Side-chain replacements in a minibinder against an Onchocercidae guanylate cyclase domain

The site on this target, a guanylate cyclase domain-containing protein from Onchocercidae, poses a mixed chemical problem. Nonpolar side chains lie among acidic and basic ones, so a binder must cover greasy surface while accommodating charges of both signs.

Target sequence: LCYFGIINQHGIRSIAAELKAGRAIIPRNYQSVTVGFCQIVEFMHLMEQCTPEQVISFLNEAFMIFDEVIKCHDAYKVETTGETYMMASGVPSENGGQHVFEIAEIALQIREVTSAPNWHLRVRIGFHCGPIAAGVIGLRSPRYCLFGDTVNFASRMQSNCEPNQIQVAESTAKILMGHPNSKYKLTKRGVVRVKGKGIFHCCEKLDFCLY

Starting binder, a helical design of 94 residues: SDDELNFSSERVKRTMKLMFEALRMLRNGDDDADRDEIRETFEELYDALGGFTRLQNMALDLVNAARTASLQALYSRLSDLYERFVALIYRSNR

Folding the sequences together gives this model.
Amino acid sequence: LCYFGIINQHGIRSIAAELKAGRAIIPRNYQSVTVGFCQIVEFMHLMEQCTPEQVISFLNEAFMIFDEVIKCHDAYKVETTGETYMMASGVPSENGGQHVFEIAEIALQIREVTSAPNWHLRVRIGFHCGPIAAGVIGLRSPRYCLFGDTVNFASRMQSNCEPNQIQVAESTAKILMGHPNSKYKLTKRGVVRVKGKGIFHCCEKLDFCLY
Amino acid sequence: SDDELNFSSERVKRTMKLMFEALRMLRNGDDDADRDEIRETFEELYDALGGFTRLQNMALDLVNAARTASLQALYSRLSDLYERFVALIYRSNR
Repeated sequence: LCYFGIINQHGIRSIAAELKAGRAIIPRNYQSVTVGFCQIVEFMHLMEQCTPEQVISFLNEAFMIFDEVIKCHDAYKVETTGETYMMASGVPSENGGQHVFEIAEIALQIREVTSAPNWHLRVRIGFHCGPIAAGVIGLRSPRYCLFGDTVNFASRMQSNCEPNQIQVAESTAKILMGHPNSKYKLTKRGVVRVKGKGIFHCCEKLDFCLY
Repeated sequence: SDDELNFSSERVKRTMKLMFEALRMLRNGDDDADRDEIRETFEELYDALGGFTRLQNMALDLVNAARTASLQALYSRLSDLYERFVALIYRSNR
């Protein structure tokens, strides 16, 4: 039957086959994954004059556009939470370190699309690289879930991000800017307290350095 | 009937806002999450869903589980509630 967004390209179909066969799925550990979160800034305030149906339709339309961006990259839509869109790269299929660049490109493209004249939306985007565990949870309504500090850290990068910005911790920024032909530009934001994670040096204002 | 929302537009949007806030609290939470705040938000959701017994019972289950269930379990159950609420919004629009 319907799998709440867990049936996707290649790896997810394999997991779905195991669940249809009634076999328990043990979460897999992934050592290097990038998780990202995108929130539409002040969404319910923007929808103040809309009917409930218009609010839902607007969300669906926005997320369909984000889905189209995701389709152009080696990335996976994990879920939506209200006006927040969760994505990952490096799961379910590992991609040899490309995951951070895939999510950075997605973040830039999402911000570009939402800033266009016909949308005029601001987004907050945060992402983080690190280990995760991932697996399908729930027998009646199975969901592909990601767990671990990397997920929580990515969420905190997004929630502490300034409107219309893309924020990462310095560790992720070093990976993005360490590639010999890197065209990314990031500005150090400074020290940010992340609840439960301590004090971290964060960078924001991800942009392309085009010439 | 249970197949349609008989809520004002403002009540529906307020209920949506509560659900979005609750989902974010559960997604952002970890071992030191404020379980009292989560329960209070579920109680507000329970009150907002008055008159729709099935959805309200789902919210009550969340209230009762707020301090003991894993955040992941609460998130999954609230996501199911949200999906049902959205389906009712569309039925009421017809």

All structures and binding outcomes described here come from computational prediction, and none has been measured.

Trial 1. The binder's first helix takes tyrosine in place of Phe20 and lysine in place of Arg27. Phe20 rests against target Phe43, Met44 and Gly82, while Arg27 lies on target Phe37 and forms a salt bridge with Glu79. The variant is predicted to bind far worse than the start and is dropped. It has no reliable placement on the target. A buried hydroxyl or a shorter cation could be responsible, but their effects cannot be separated.

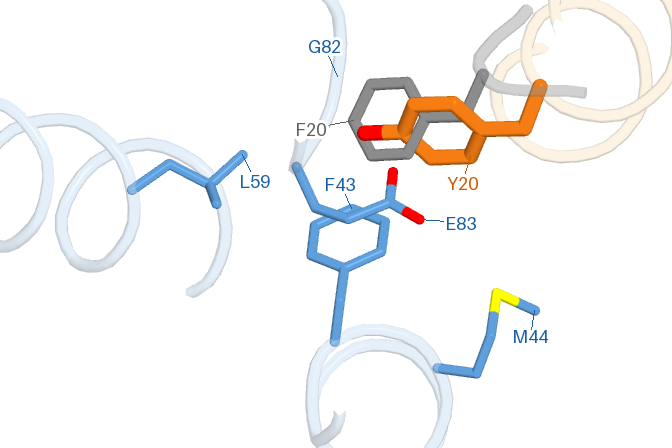
Tyrosine in place of binder Phe20, with the old side chain gray, the new one orange, and target residues including Phe43, Met44 and Gly82 blue. Here and below, any dashes link polar atoms that lie close in one sampled model; only those that persist from model to model count as bonds in the text.

Trial 2. Methionine stands in place of Tyr90, a fourth-helix residue that touches target Ile56 and hydrogen-bonds to Asn60. Predicted binding is far better, and this design becomes the current lead. Met90 gives up the hydrogen bond and lies against target Glu53 and Ile56, suggesting that a flexible nonpolar chain fits here better than a rigid ring.

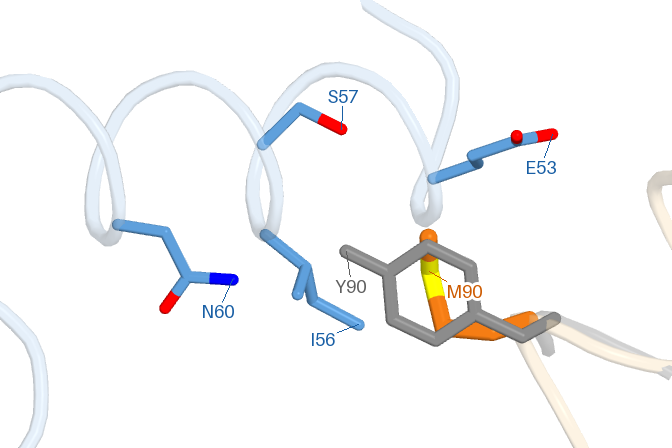
Methionine in place of binder Tyr90, near target Glu53, Ile56 and Asn60.

Trial 3. The binder receives tryptophan in place of Met16, which contacts target Pro52 and Ile56, and leucine in place of Tyr75, which hydrogen-bonds to target Glu79 and Thr81. The pair is predicted to bind far worse and is discarded. No dependable complex emerges. Tryptophan may crowd the nonpolar patch, and leucine cannot supply tyrosine's hydrogen bonds, so either could contribute.

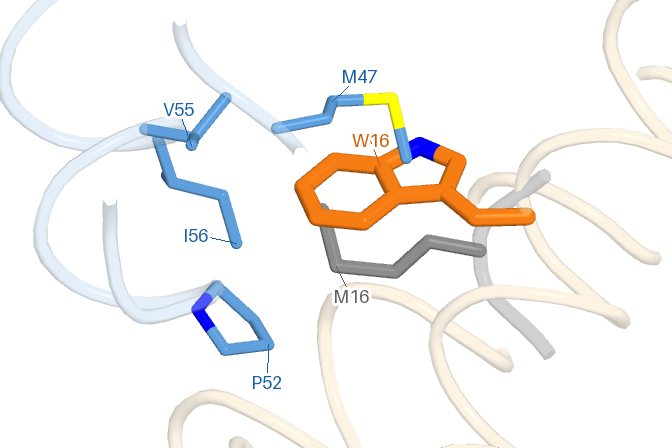
Tryptophan in place of binder Met16, near target Met47, Pro52, Val55 and Ile56.

Trial 4. This trial puts arginine in place of Leu23, which touches target Thr81, and threonine in place of Val86, which touches target Ile56. Modelled binding is worse, so the current lead stands. Both contacts persist, Arg23 adds a hydrogen bond to the backbone of target Thr80, and binder Asp30 pairs with target Lys197. The cost of partly burying more polar groups may outweigh these gains.

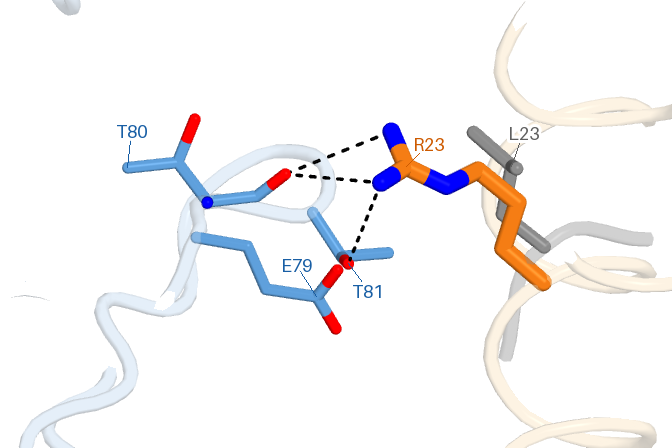
Arginine in place of binder Leu23, near target Glu79, Thr80 and Thr81.

Trial 5. The third helix takes asparagine in place of Gln56, which has no lasting contact with the target. Predicted binding is essentially unchanged, and the replacement is not kept. The shorter amide likewise stays clear of the interface.

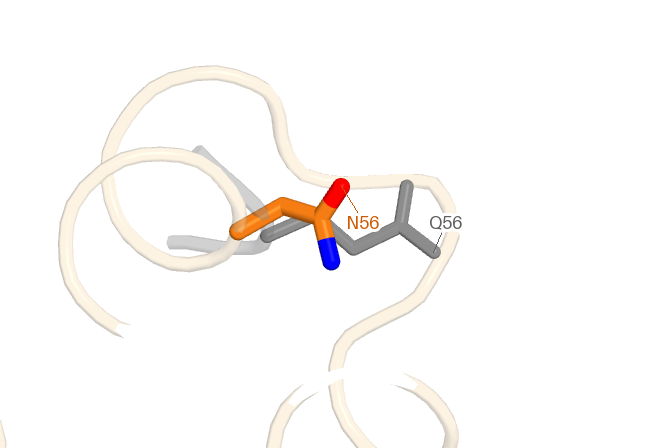
Asparagine in place of binder Gln56, with no target residue close enough to draw.

Trial 6. Arginine goes in place of Lys17, which lies along target Met44 and Met47, and aspartate in place of Ser76, which grazes target Ile137, Gly138, Ser141 and Arg143. The variant is predicted to bind worse and is set aside. Asp76 forms a salt bridge with Arg143, but Arg17 retains only Met44. The binder also shifts, parting its Met16 from target Pro52 and its Gln72 from target Ile137. The new charge pair apparently does not repay the lost packing.

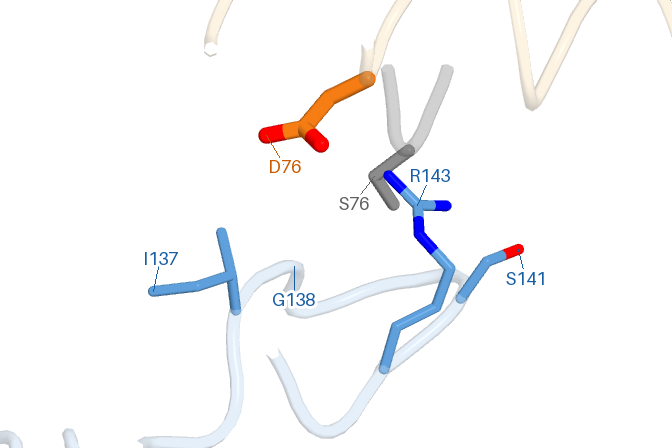
Aspartate in place of binder Ser76, near target Ile137, Gly138, Ser141 and Arg143.

Trial 7. The replacements are glycine in place of Asp30, a loop residue that brushes target Arg156, and serine in place of Asp80, a fourth-helix residue paired with target Arg143. Computed binding is worse, and neither is retained. Gly30 has no steady partner, Ser80 only skims target Ser141, and binder Ile89 leaves target Pro52. The missing salt bridge is a plausible cause, though a looser loop could also matter.

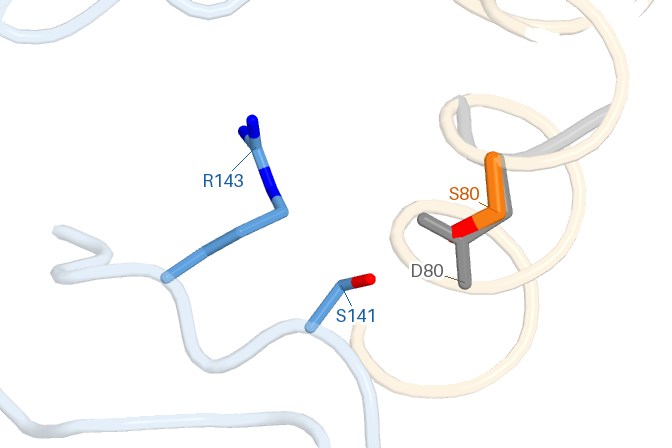
Serine in place of binder Asp80, near target Ser141 and Arg143.

Trial 8. Alanine in place of Ser79, which touches target Arg143, accompanies glutamine in place of the terminal Arg94, which has no regular target partner. The design is predicted to bind about as well as the current lead, which stays. Ala79 still meets Arg143, so the serine hydroxyl seems dispensable. Binder Asp30 gains a salt bridge with target Lys197 without evident benefit.

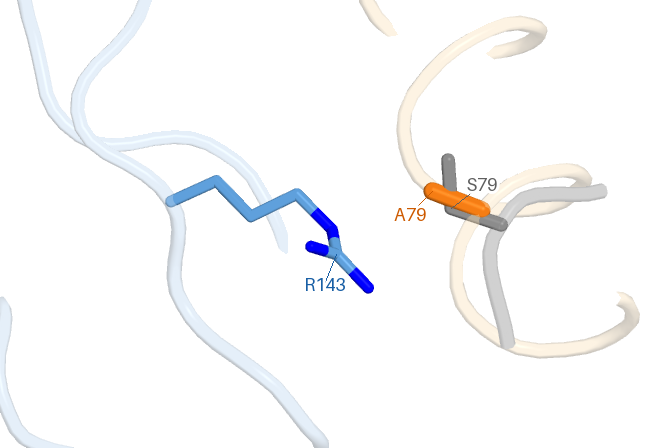
Alanine in place of binder Ser79, beside target Arg143.

Trial 9. The binder carries phenylalanine in place of Arg27, the salt-bridge partner of target Glu79. This replacement alone makes predicted binding far worse and is rejected. The bound arrangement becomes uncertain, but a likely explanation is that the ring leaves Glu79 without its countercharge and fits poorly where a flexible chain lay.

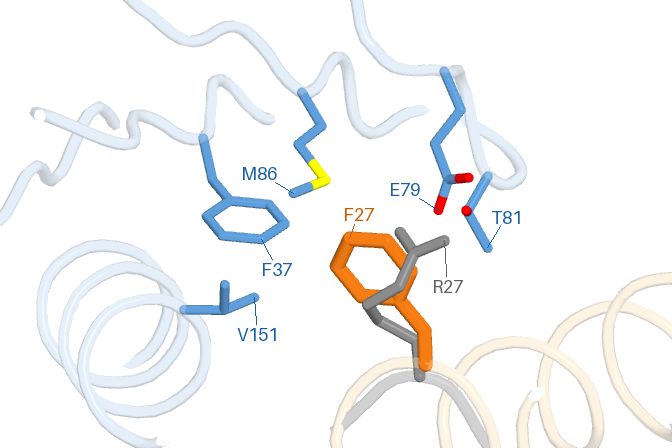
Phenylalanine in place of binder Arg27, overlaid on the earlier design's pose near target Phe37, Glu79 and Thr81.

Trial 10. The first helix takes proline in place of Lys17, which rests on target Met44 and Met47. The variant is predicted to bind far worse, so lysine stays. Pro17 touches only Met47, and binder Lys13 loses its packing on that residue and its hydrogen bonds to the backbone of target Met47 and Cys50. Proline lacks a backbone amide hydrogen and probably distorts the turn that positions Lys13.

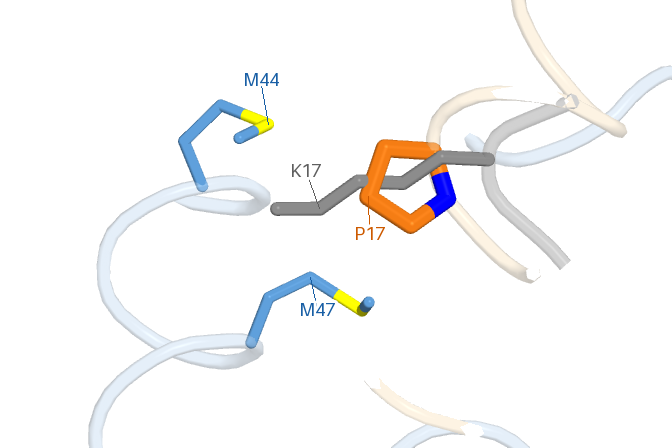
Proline in place of binder Lys17, near target Met44 and Met47.

Trial 11. Glutamine goes in place of Phe52, a binder loop residue with no persistent target contact. The result is predicted to bind better and becomes the current lead. Gln52 does not engage the target either, so the contacts do not explain the gain.

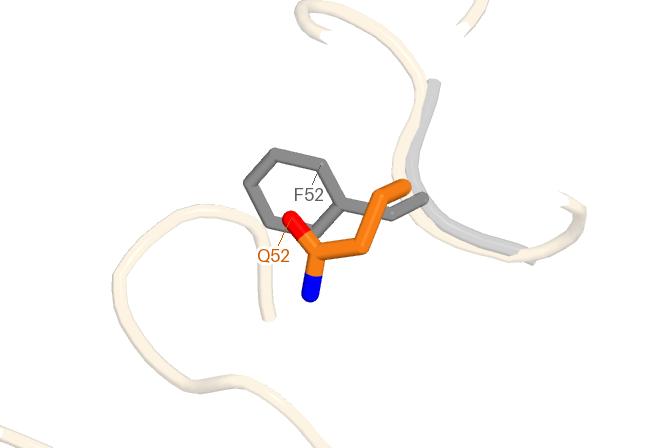
Glutamine in place of binder Phe52, with the old binder overlaid on the new pose and no target residue close enough to draw.

Trial 12. The fourth helix takes isoleucine in place of Ser79, which sits against target Arg143. Predicted binding is worse, and serine remains. Ile79 still touches Arg143, and binder Met16 gains contact with target Met47, but binder Ser76 loses its hydrogen bonding to Arg143. Since alanine appears tolerated here, the branched bulk probably disturbs that neighbouring interaction.

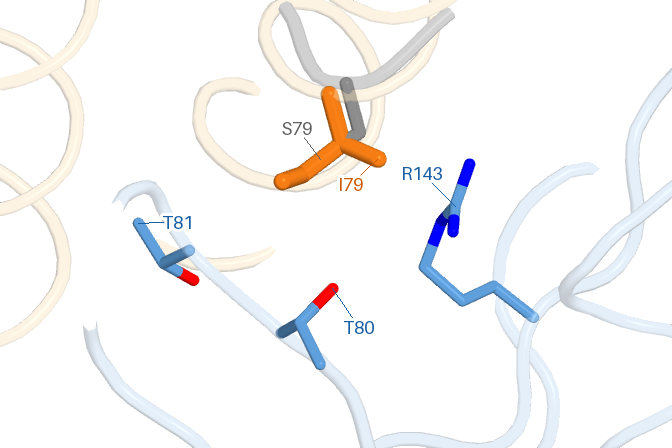
Isoleucine in place of binder Ser79, near target Thr80, Thr81 and Arg143.

Trial 13. Asparagine in place of Ser9, which touches target Pro52, comes with histidine in place of Arg67, a loop residue off the interface. Together they are predicted to bind better, and both enter the current lead. Asn9 still meets Pro52 and His67 finds no stable partner. The contacts reveal no clear cause, and neither replacement can be credited alone.

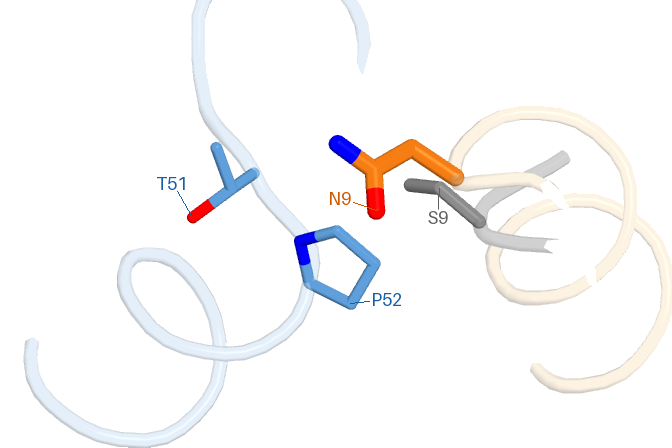
Asparagine in place of binder Ser9, near target Thr51 and Pro52.

Trial 14. Glutamate stands in place of Asp31, a loop residue that touches target His10 and forms a salt bridge with Arg13. Modelled binding is about the same, and aspartate is kept. Glu31 holds neither contact, binder Gln72 leaves target Ile137, and binder Arg54 nears the like-charged target Arg140. The loop's salt bridge may be too exposed to contribute much.

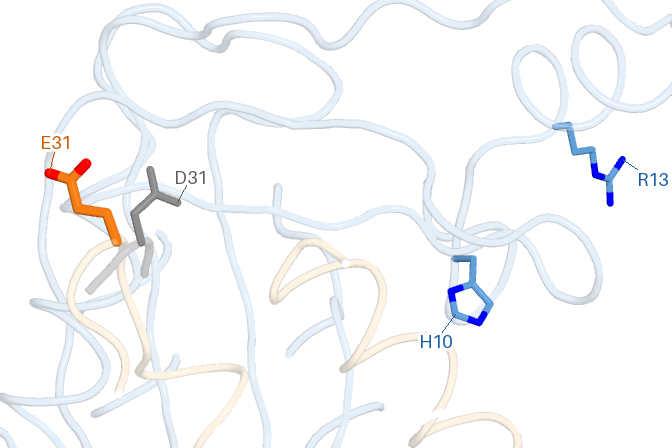
Glutamate in place of binder Asp31, near target His10 and Arg13.

Trial 15. Asparagine in place of Gln56 is tried on the current lead, where this residue still lies away from the target. Again the prediction hardly moves, and glutamine stays. Asn56 gains no steady contact, which probably accounts for the indifference.

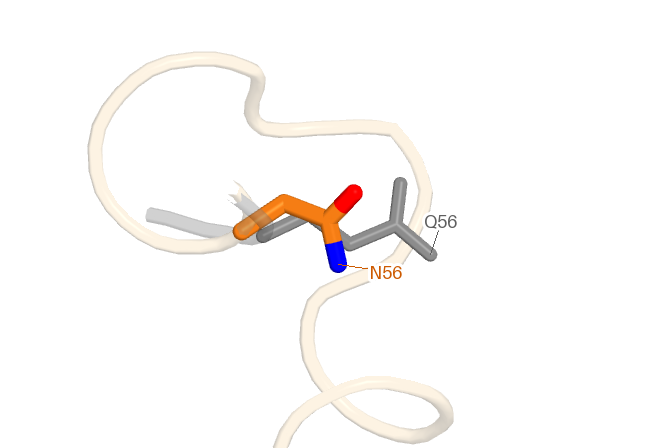
Asparagine in place of binder Gln56, with no target residue in drawing range.

Trial 16. The binder takes alanine in place of Val86, which leans on target Ile56. Predicted binding is comparable, and the current lead is retained. Ala86 scarcely reaches Ile56. Binder Asn93 leaves target Glu53, while binder Arg94 settles on target Pro52 and makes backbone hydrogen bonds with Thr51 and Glu53, possibly offsetting the lost packing.

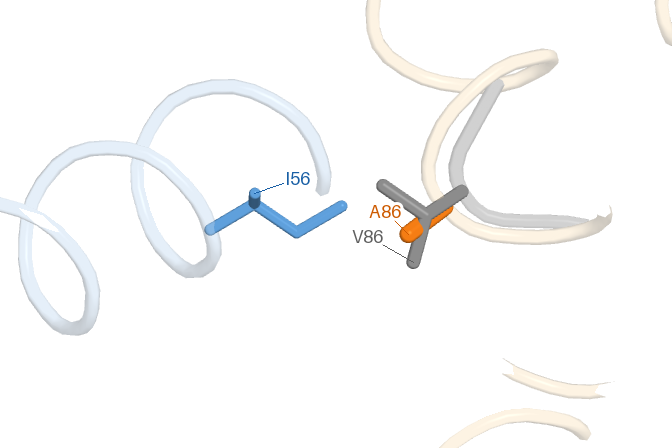
Alanine in place of binder Val86, beside target Ile56.

Trial 17. Serine goes in place of Asp32, a loop residue in glancing contact with target His10. No appreciable change in binding is predicted, and the replacement is not adopted. Ser32 loses that contact, which presumably adds little.

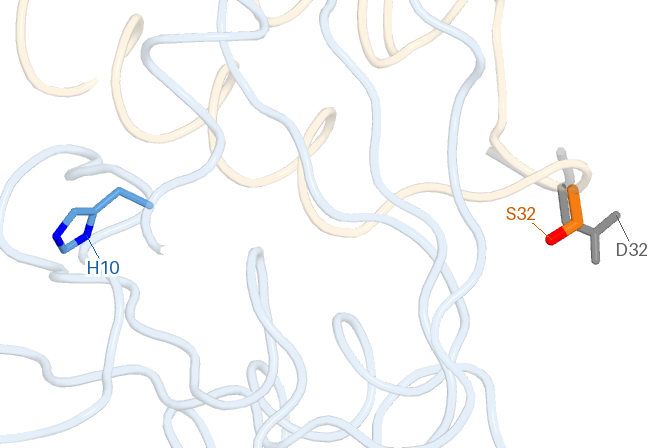
Serine in place of binder Asp32, near target His10.

Trial 18. The first helix takes isoleucine in place of Arg27, which lies on target Phe37 and pairs with Glu79. The variant is predicted to bind worse and is dropped. Ile27 keeps the Phe37 contact but has no charge for Glu79. Along the helix, contacts with target Met47 and Phe43 give way to others with Glu48 and Met44, and binder Asp30 pairs with target Arg156. Nonpolar contact at position 27 seems an inadequate substitute for the salt bridge.

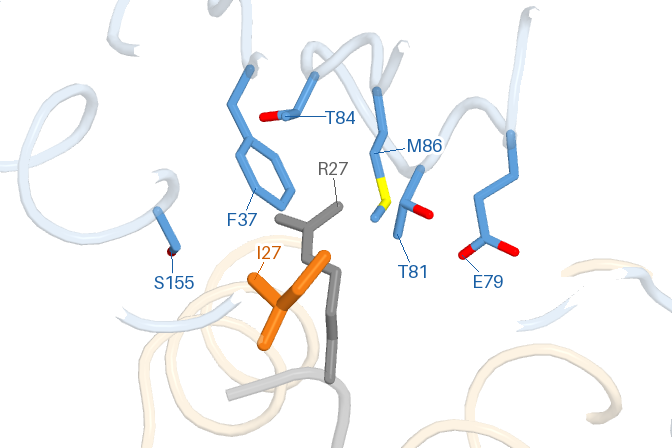
Isoleucine in place of binder Arg27, near target Phe37, Glu79 and Thr81.

The best design overall is the one from trial 13, which is predicted to bind far better than the start, with a confidently modelled interface. It carries asparagine in place of Ser9, glutamine in place of Phe52, histidine in place of Arg67 and methionine in place of Tyr90.

Final sequence: SDDELNFSNERVKRTMKLMFEALRMLRNGDDDADRDEIRETFEELYDALGGQTRLQNMALDLVNAAHTASLQALYSRLSDLYERFVALIMRSNR

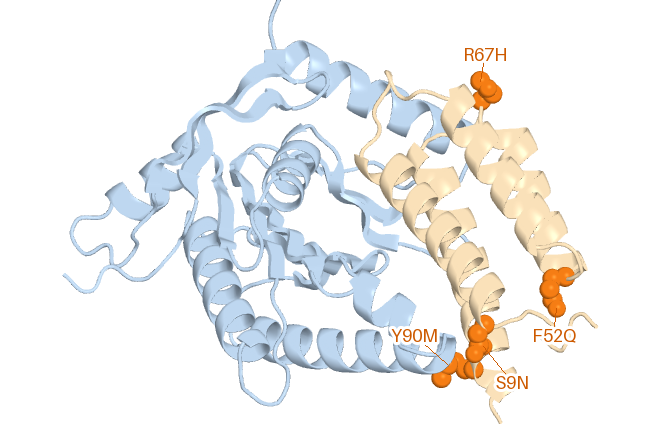
The whole final complex, with the target pale blue, the binder pale orange and side chains that differ from the start as orange spheres.

The predictions favor a binder whose first and fourth helices cover the target's nonpolar surface and meet its nearby charges. Binder Val12, Met16, Ile89 and Met90 gather around target Pro52 and Ile56, with flexible methionine strongly preferred to tyrosine at position 90. Binder Phe20 meets target Phe43, while the long chains of Lys13 and Lys17 lie over target Met47. At position 27 the predictions favor arginine, which both covers target Phe37 and pairs with Glu79, an acid that also accepts a hydrogen bond from binder Tyr75. Target Arg143 is served by acids at binder positions 80 and 83, a hydrogen-bonding serine at 76 and a small residue at 79. Support for keeping Met16, Phe20, Tyr75 and Asp80 comes only from paired replacements and is less certain.

The predictions disfavor proline within the first helix, nonpolar residues at position 27, branched bulk at 79, and new polar contacts gained at the expense of packing. They are largely indifferent to the replacements tried at binder positions 31, 32 and 56, yet prefer glutamine to phenylalanine at 52, so positions outside the interface can also matter.